Biochemist: The target is an ArsR family transcriptional regulator from Bacillota.

Its sequence: MGMQDTLRAIADPTRREILNLLKHSRLSAGEICNHFSISDAAVSRHLSVLKDADLIRDEREGKFIYYELNASVLEEIILWISELKGEDDYDQTT

The starting 66-residue minibinder: NDNMTIAQKSARATADLHRAEELIEQVESIERYGGDEAVYKRAVSEAAELIKEALRLILEMLYSPN

Folding the sequences together gives this model.
């Protein structure tokens, strides 16, 4: 999983809104679709992009599949950038 | 920015990430075809700053109690 793939996944405001919906609780695909006016197929494609970027995970519970936020991926990218770009950040702060 | 609404944070993050992607494409072009080292370094640095700002805004929205 590359950093560019994750950045592309979160560059879309609809995908960021999906993540925002998931911050408090997991939701099924149907529950997510109810928040948007775009087609269910478009939402499903957004969910696939987010899942492929590891930003959400699906979990079967009973007859439904629920999606939940994996915000640690974003935190890891920030730490990675800060650690690797820390040399650049030092240069900028001096 | 601490004064920003959620909608303003989202719009700023979108703009930052779109600009960062343009810079990353410029970086990849220089790596593949060659180019000015100063332009390369500036594009990398600018992209990193934009990405850090965008991720900060996104995490602020996600960790908001609302």
């Amino acid at each position: 999983m590359g950093m560019q793939d994750t950045l592309r996944a979160i560059a879309d405001p609809t995908r960021r809104e999906i993540l925002n919906l998931l911050k408090h609780s997991r939701l099924s695909a149907g529950e997510i679709c109810n928040h948007f006016s775009i087609s269910d197929a478009a939402v499903s494609r957004h969910l696939s992009v987010l899942k492929d970027a590891d930003l959400i995970r699906d979990e079967r519970e009973g007859k439904f599949i629920y999606y939940e936020l994996n915000a640690s991926v974003l935190e890891e990218i920030i730490l990675w950038i800060s650690e690797l770009k820390g040399e650049d950040d030092y240069d900028q702060t001096t | 920015n601490d004064n920003m609404t959620i909608a303003q944070k989202s719009a700023r993050a979108t703009a930052d990430l779109h600009r960062a992607e343009e810079l990353i494409e410029q970086v990849e072009s220089i790596e593949r075809y060659g180019g000015d080292e100063a332009v390369y370094k500036r594009a990398v640095s600018e992209a990193a700053e934009l990405i850090k700002e965008a991720l900060r805004l996104i995490l602020e929205m996600l960790y908001s109690p609302n």

Where is the site?

Structural biologist: On a mostly helical surface of nonpolar and charged side chains, met by two binder helices. All structures and binding outcomes here are computed, not measured.

Biochemist: Binder Ile51, in the second helix, rests against target Leu7 and Ile81. Is the I51R variant predicted to bind more strongly than the start?

Structural biologist: No, more weakly. It has no reliable pose, but charge probably suits this nonpolar patch poorly. The start remains the template, our best design so far.

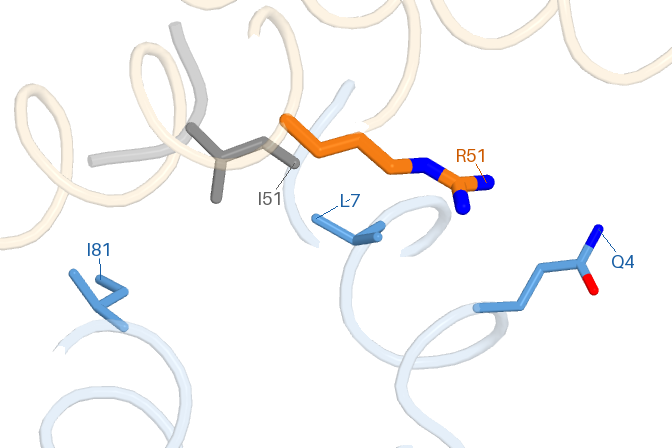
I51R near target Leu7 and Ile81, with the old side chain gray, the new orange and target residues blue. Each close-up shows one of several predicted models, with close polar atoms joined by dashes; some don't hold up in repeat predictions, and the text doesn't count them.

Biochemist: Binder Lys52 grazes target Ile81. Does K52R impair binding?

Structural biologist: No, predicted binding is about the same, so the template stays. Arginine contacts target Ile81 and Lys85 and forms a salt bridge with Asp88, perhaps too exposed to add much.

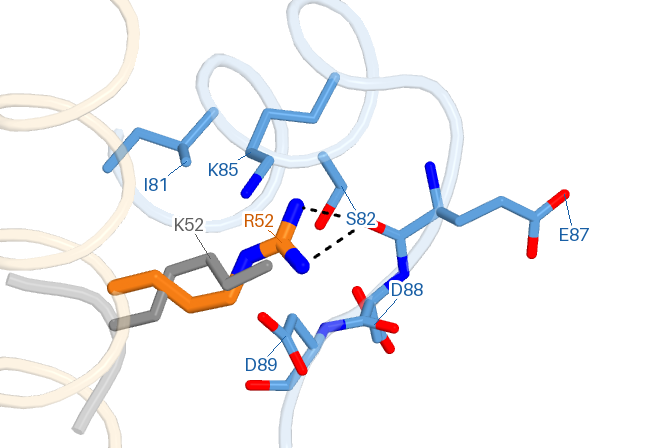
K52R near target Ile81, Lys85 and Asp88.

Biochemist: Binder Leu17 touches target Ile10 and Ala11, Ile51 meets target Leu7 and Ile81, and Leu55 meets target Ile77. Do L17F, I51M and L55G together tend to improve or spoil binding?

Structural biologist: They tend to spoil predicted binding, and the pose is uncertain. Glycine may cost packing and helix stability, but this variant cannot separate the replacements.

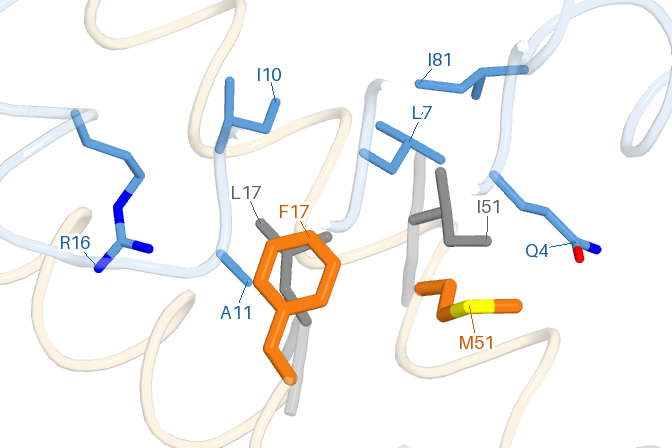
L17F and I51M near target Leu7, Ile10, Ala11 and Ile81.

Biochemist: Binder Arg56, in the second helix, has no consistent target contact. Is R56F expected to increase affinity?

Structural biologist: Yes, an increase is expected, and this becomes the template. Phe56 and binder Leu55 both gain contact with target Ile81, probably extending the nonpolar interface.

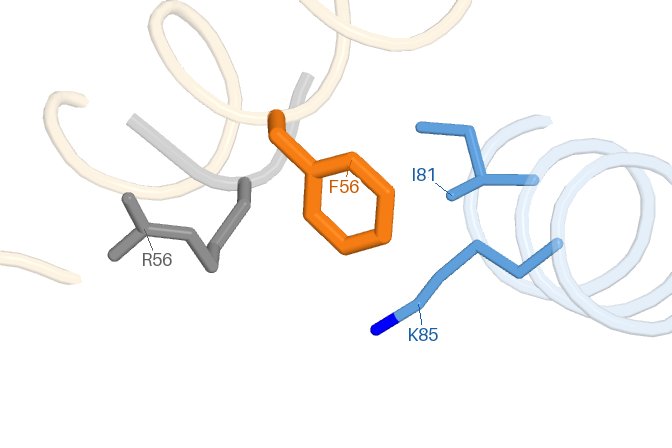
R56F near target Ile81 and Lys85.

Biochemist: Binder Ile51 now touches target Leu7 and Trp80, Leu62 meets target Leu19, and loop residue Asn66 brushes target Lys23 and His24. With I51Y, L62M and N66H, is binding stronger or weaker?

Structural biologist: Neither; it is predicted about equal, and the template stays. Tyr51 adds target Ile81 and Leu84, Met62 adds target Asn20 and Lys23, and His66 has no lasting partner. The pose shifts and binder Met61 and Ser64 lose backbone hydrogen bonds to target Lys23, so gains may offset losses.

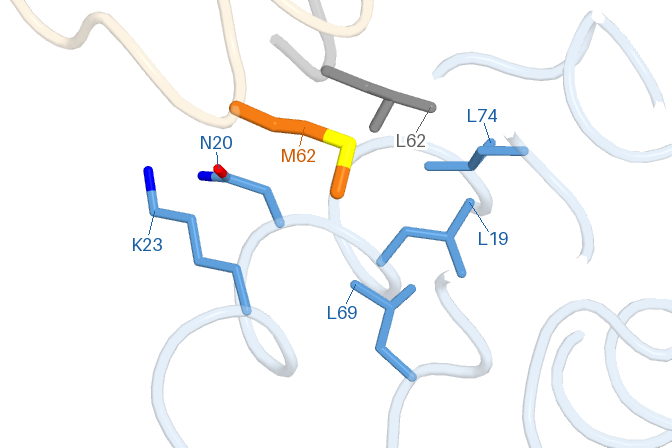
L62M near target Leu19, Asn20 and Lys23.

Biochemist: Binder Leu55 lies against target Leu7, Trp80 and Ile81, Leu62 meets target Leu19, and Ser64 has that bond to Lys23. What is the expected outcome of L55G, L62V and S64R?

Structural biologist: Probably greatly diminished binding, with no dependable pose. Shrinking both leucines may strip away packing, though the arginine could also contribute.

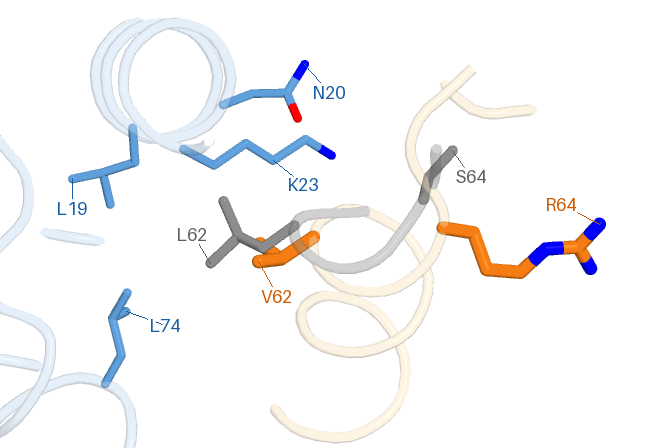
L62V and S64R near target Leu19 and Lys23.

Biochemist: Binder Leu17, in the first helix, sits on target Ile10 and Ala11. Is the L17M variant a stronger binder than the template?

Structural biologist: No, it is predicted to be far weaker. No trustworthy pose shows why, but the spot may need leucine's particular shape.

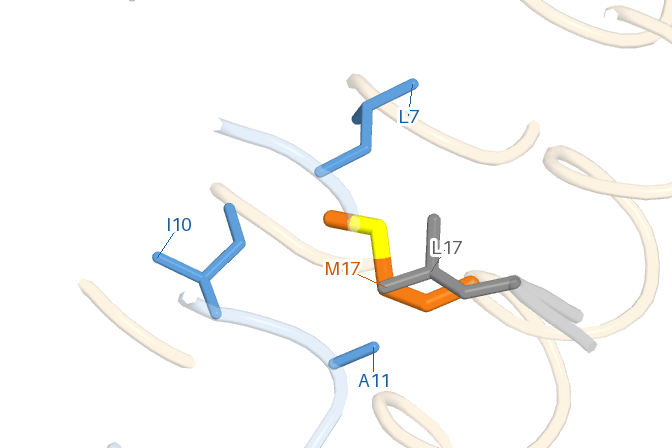
L17M near target Leu7, Ile10 and Ala11.

Biochemist: Binder Leu59 leans on target Ile78. Does L59R impair binding?

Structural biologist: Yes, predicted binding is impaired. The arginine cannot be placed reliably; burying its charge among nonpolar residues is a likely cost.

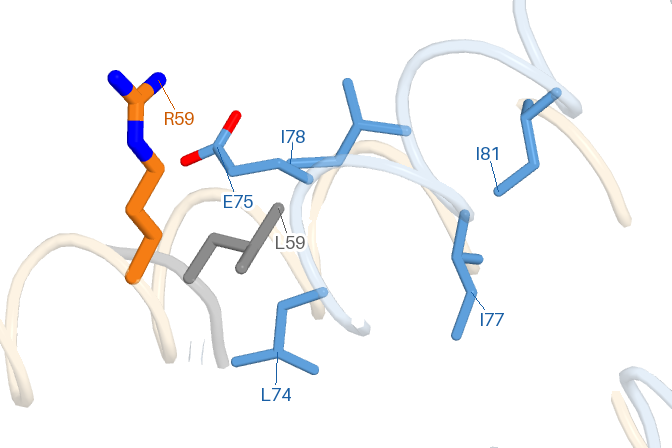
L59R near target Leu74 and Ile78.

Biochemist: Back to binder Ile51, against target Leu7 and Trp80. Tell me whether I51M alone tends to improve or spoil binding.

Structural biologist: It tends to spoil it in the prediction, leaving the pose unresolved. Since tyrosine is tolerated alongside other replacements, this position may prefer firmer side chains to flexible methionine or arginine.

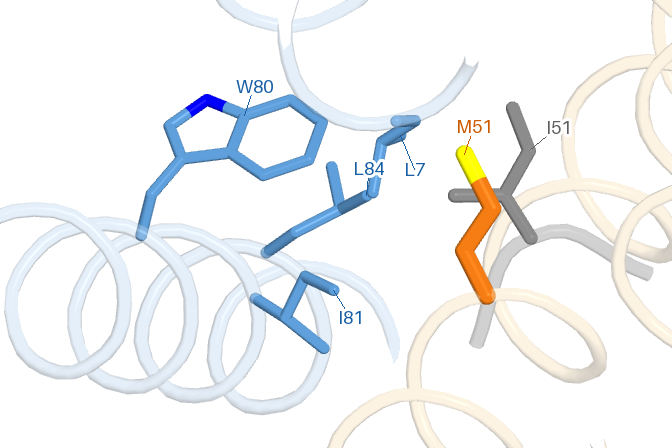
I51M near target Leu7 and Trp80.

Biochemist: Binder Ser10 hydrogen-bonds to target Arg16 and Ser64 to target Lys23, while Asn66 skims target Lys23 and His24. Are S10I, S64T and N66Q expected to increase affinity?

Structural biologist: No, a large decrease is expected, without a clear pose. Losing the Ser10 hydroxyl may matter, but its effect is not isolated.

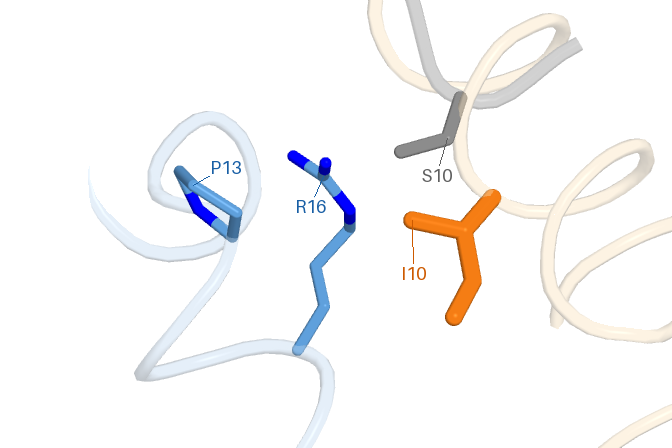
S10I near target Pro13 and Arg16.

Biochemist: Binder Leu62, late in the second helix, contacts target Leu19. Pick the word for L62I's binding: stronger or weaker?

Structural biologist: Weaker, by a large predicted margin. Its contacts are uncertain, but branching next to the backbone may fit badly here, as it may in the valine variant.

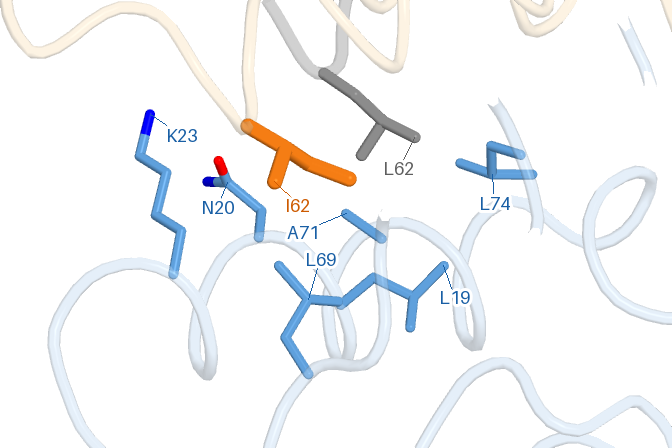
L62I near target Leu19, Asn20 and Leu74.

Biochemist: Binder Lys52 only just reaches target Lys85 in this template. What is the expected outcome of K52L?

Structural biologist: Probably greatly improved binding, making this the template. Leu52 nestles against target Ile78, Ile81 and Lys85. Binder Leu55 trades target Ile81 for Ile78, and binder Tyr63 regains a hydrogen bond to target Glu75. Leucine likely suits these isoleucines better than lysine or arginine, and removes positive charge near Lys85.

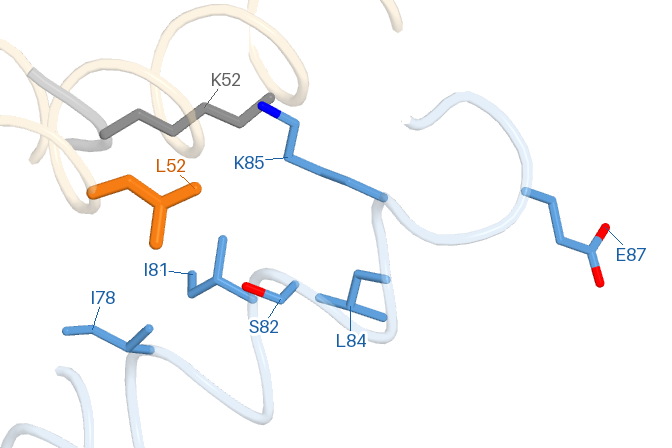
K52L near target Ile78, Ile81 and Lys85.

Biochemist: Binder Ala13 grazes target Arg16, and Ile58 touches target Ile10 and Arg16. Binder Met61 meets target Arg16 and Asn20, with a backbone hydrogen bond to Lys23. Do A13E, I58A and M61V give a stronger binder?

Structural biologist: No, a far weaker one is predicted, with no settled pose. Lost Ile58 packing is plausible, though any of the three could be responsible.

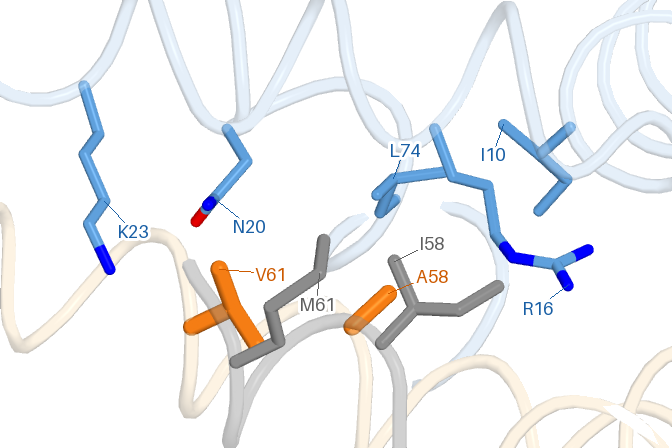
I58A and M61V, laid onto the earlier design's pose, near target Ile10, Arg16 and Asn20.

Biochemist: Binder Ser10 and Thr14 hydrogen-bond to target Arg16, and binder Phe56 now touches target Ile78. Do S10W, T14I and F56L impair binding?

Structural biologist: Yes, predicted binding is severely impaired, and no convincing pose emerges. Bulky nonpolar groups may crowd Arg16 and deprive it of partners, but losing the phenyl ring could also count.

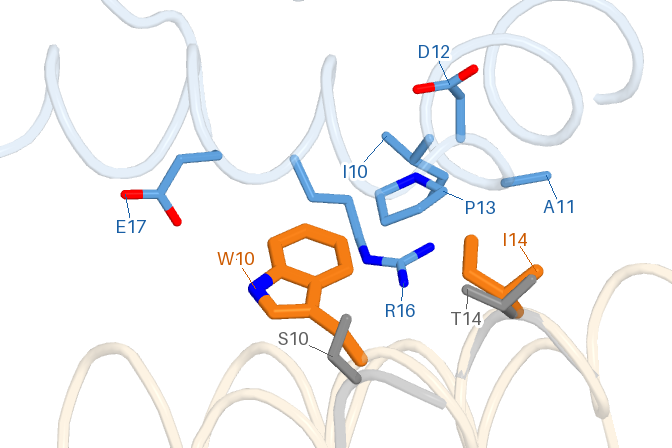
S10W and T14I, laid onto the earlier design's pose, near target Pro13 and Arg16.

Biochemist: Binder Glu21 forms a salt bridge with target Arg8, Glu49 brushes target Lys85, and Met61 meets target Arg16, Asn20 and Lys23. Do E21L, E49D and M61R tend to improve or spoil binding?

Structural biologist: They tend to improve predicted binding, and all three enter the template. Leu21 lies against target Gln4, Leu7 and Arg8. Asp49 forms a salt bridge with target Lys85, and Arg61 with target Glu17 while retaining Asn20 and Lys23. Binder Leu62 also gains target Asn20. Both packing and charge pairing may help; no single replacement can be credited.

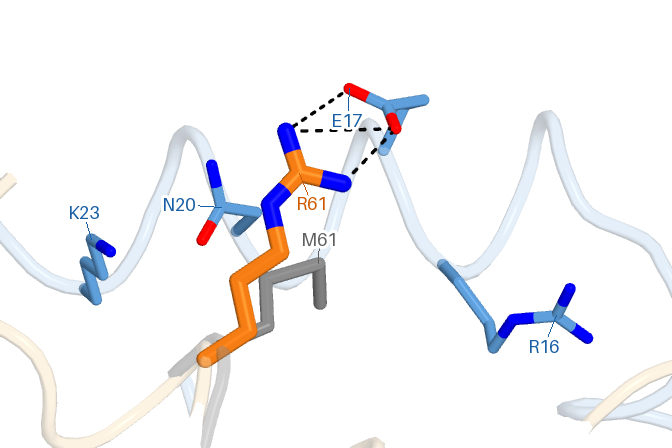
M61R near target Glu17, Asn20 and Lys23.

Biochemist: Binder Tyr63 hydrogen-bonds to target Glu75. Is Y63R expected to increase affinity?

Structural biologist: No, little change is expected, and the template stays. Arginine forms a salt bridge with the same glutamate, apparently an even trade.

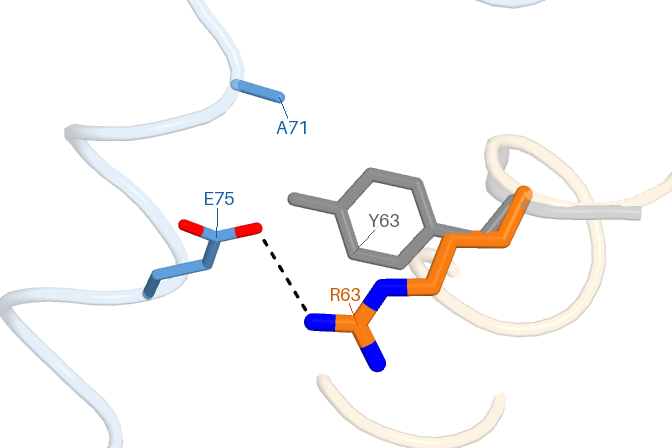
Y63R near target Ala71 and Glu75.

Biochemist: Which design is best overall?

Structural biologist: The one carrying E21L, E49D, K52L, R56F and M61R. It has a confidently modelled interface and is predicted to bind far better than the start.

Its sequence: NDNMTIAQKSARATADLHRALELIEQVESIERYGGDEAVYKRAVSEAADLILEALFLILERLYSPN

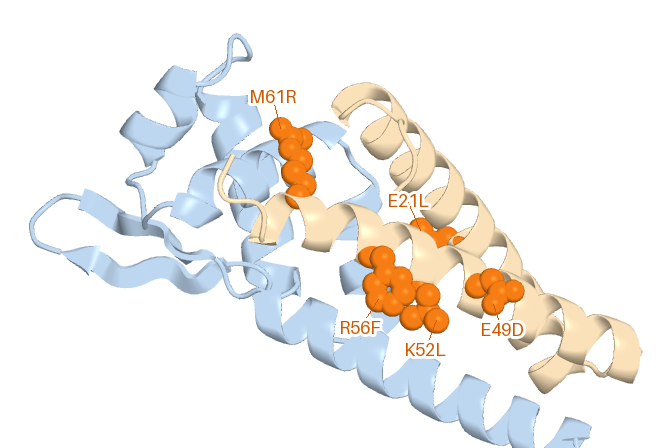
The final complex, with the target pale blue, the binder pale orange and side chains that differ from the start as orange spheres.

Biochemist: What does this target want from a binder?

Structural biologist: The predictions favor a nonpolar second-helix face. Binder Leu52 and Phe56, each beneficial as a single replacement, join Ile51, Leu55 and Leu59 over target Leu7, Leu74, Ile77, Ile78 and Ile81. Shape appears to matter too, with leucine favored at binder position 17, against target Ile10 and Ala11, and at 62, against target Leu19.

With support only from combined replacements, they also favor small hydrogen-bonding residues at binder positions 10 and 14 for target Arg16, nonpolar Leu21 and Ile58, and Asp49 and Arg61 opposite target Lys85 and Glu17.

They disfavor arginine at binder positions 51 and 59, methionine at 17 and 51, isoleucine at 62, and combinations that cut back the side chains at 55 or 58 or put bulk at 10.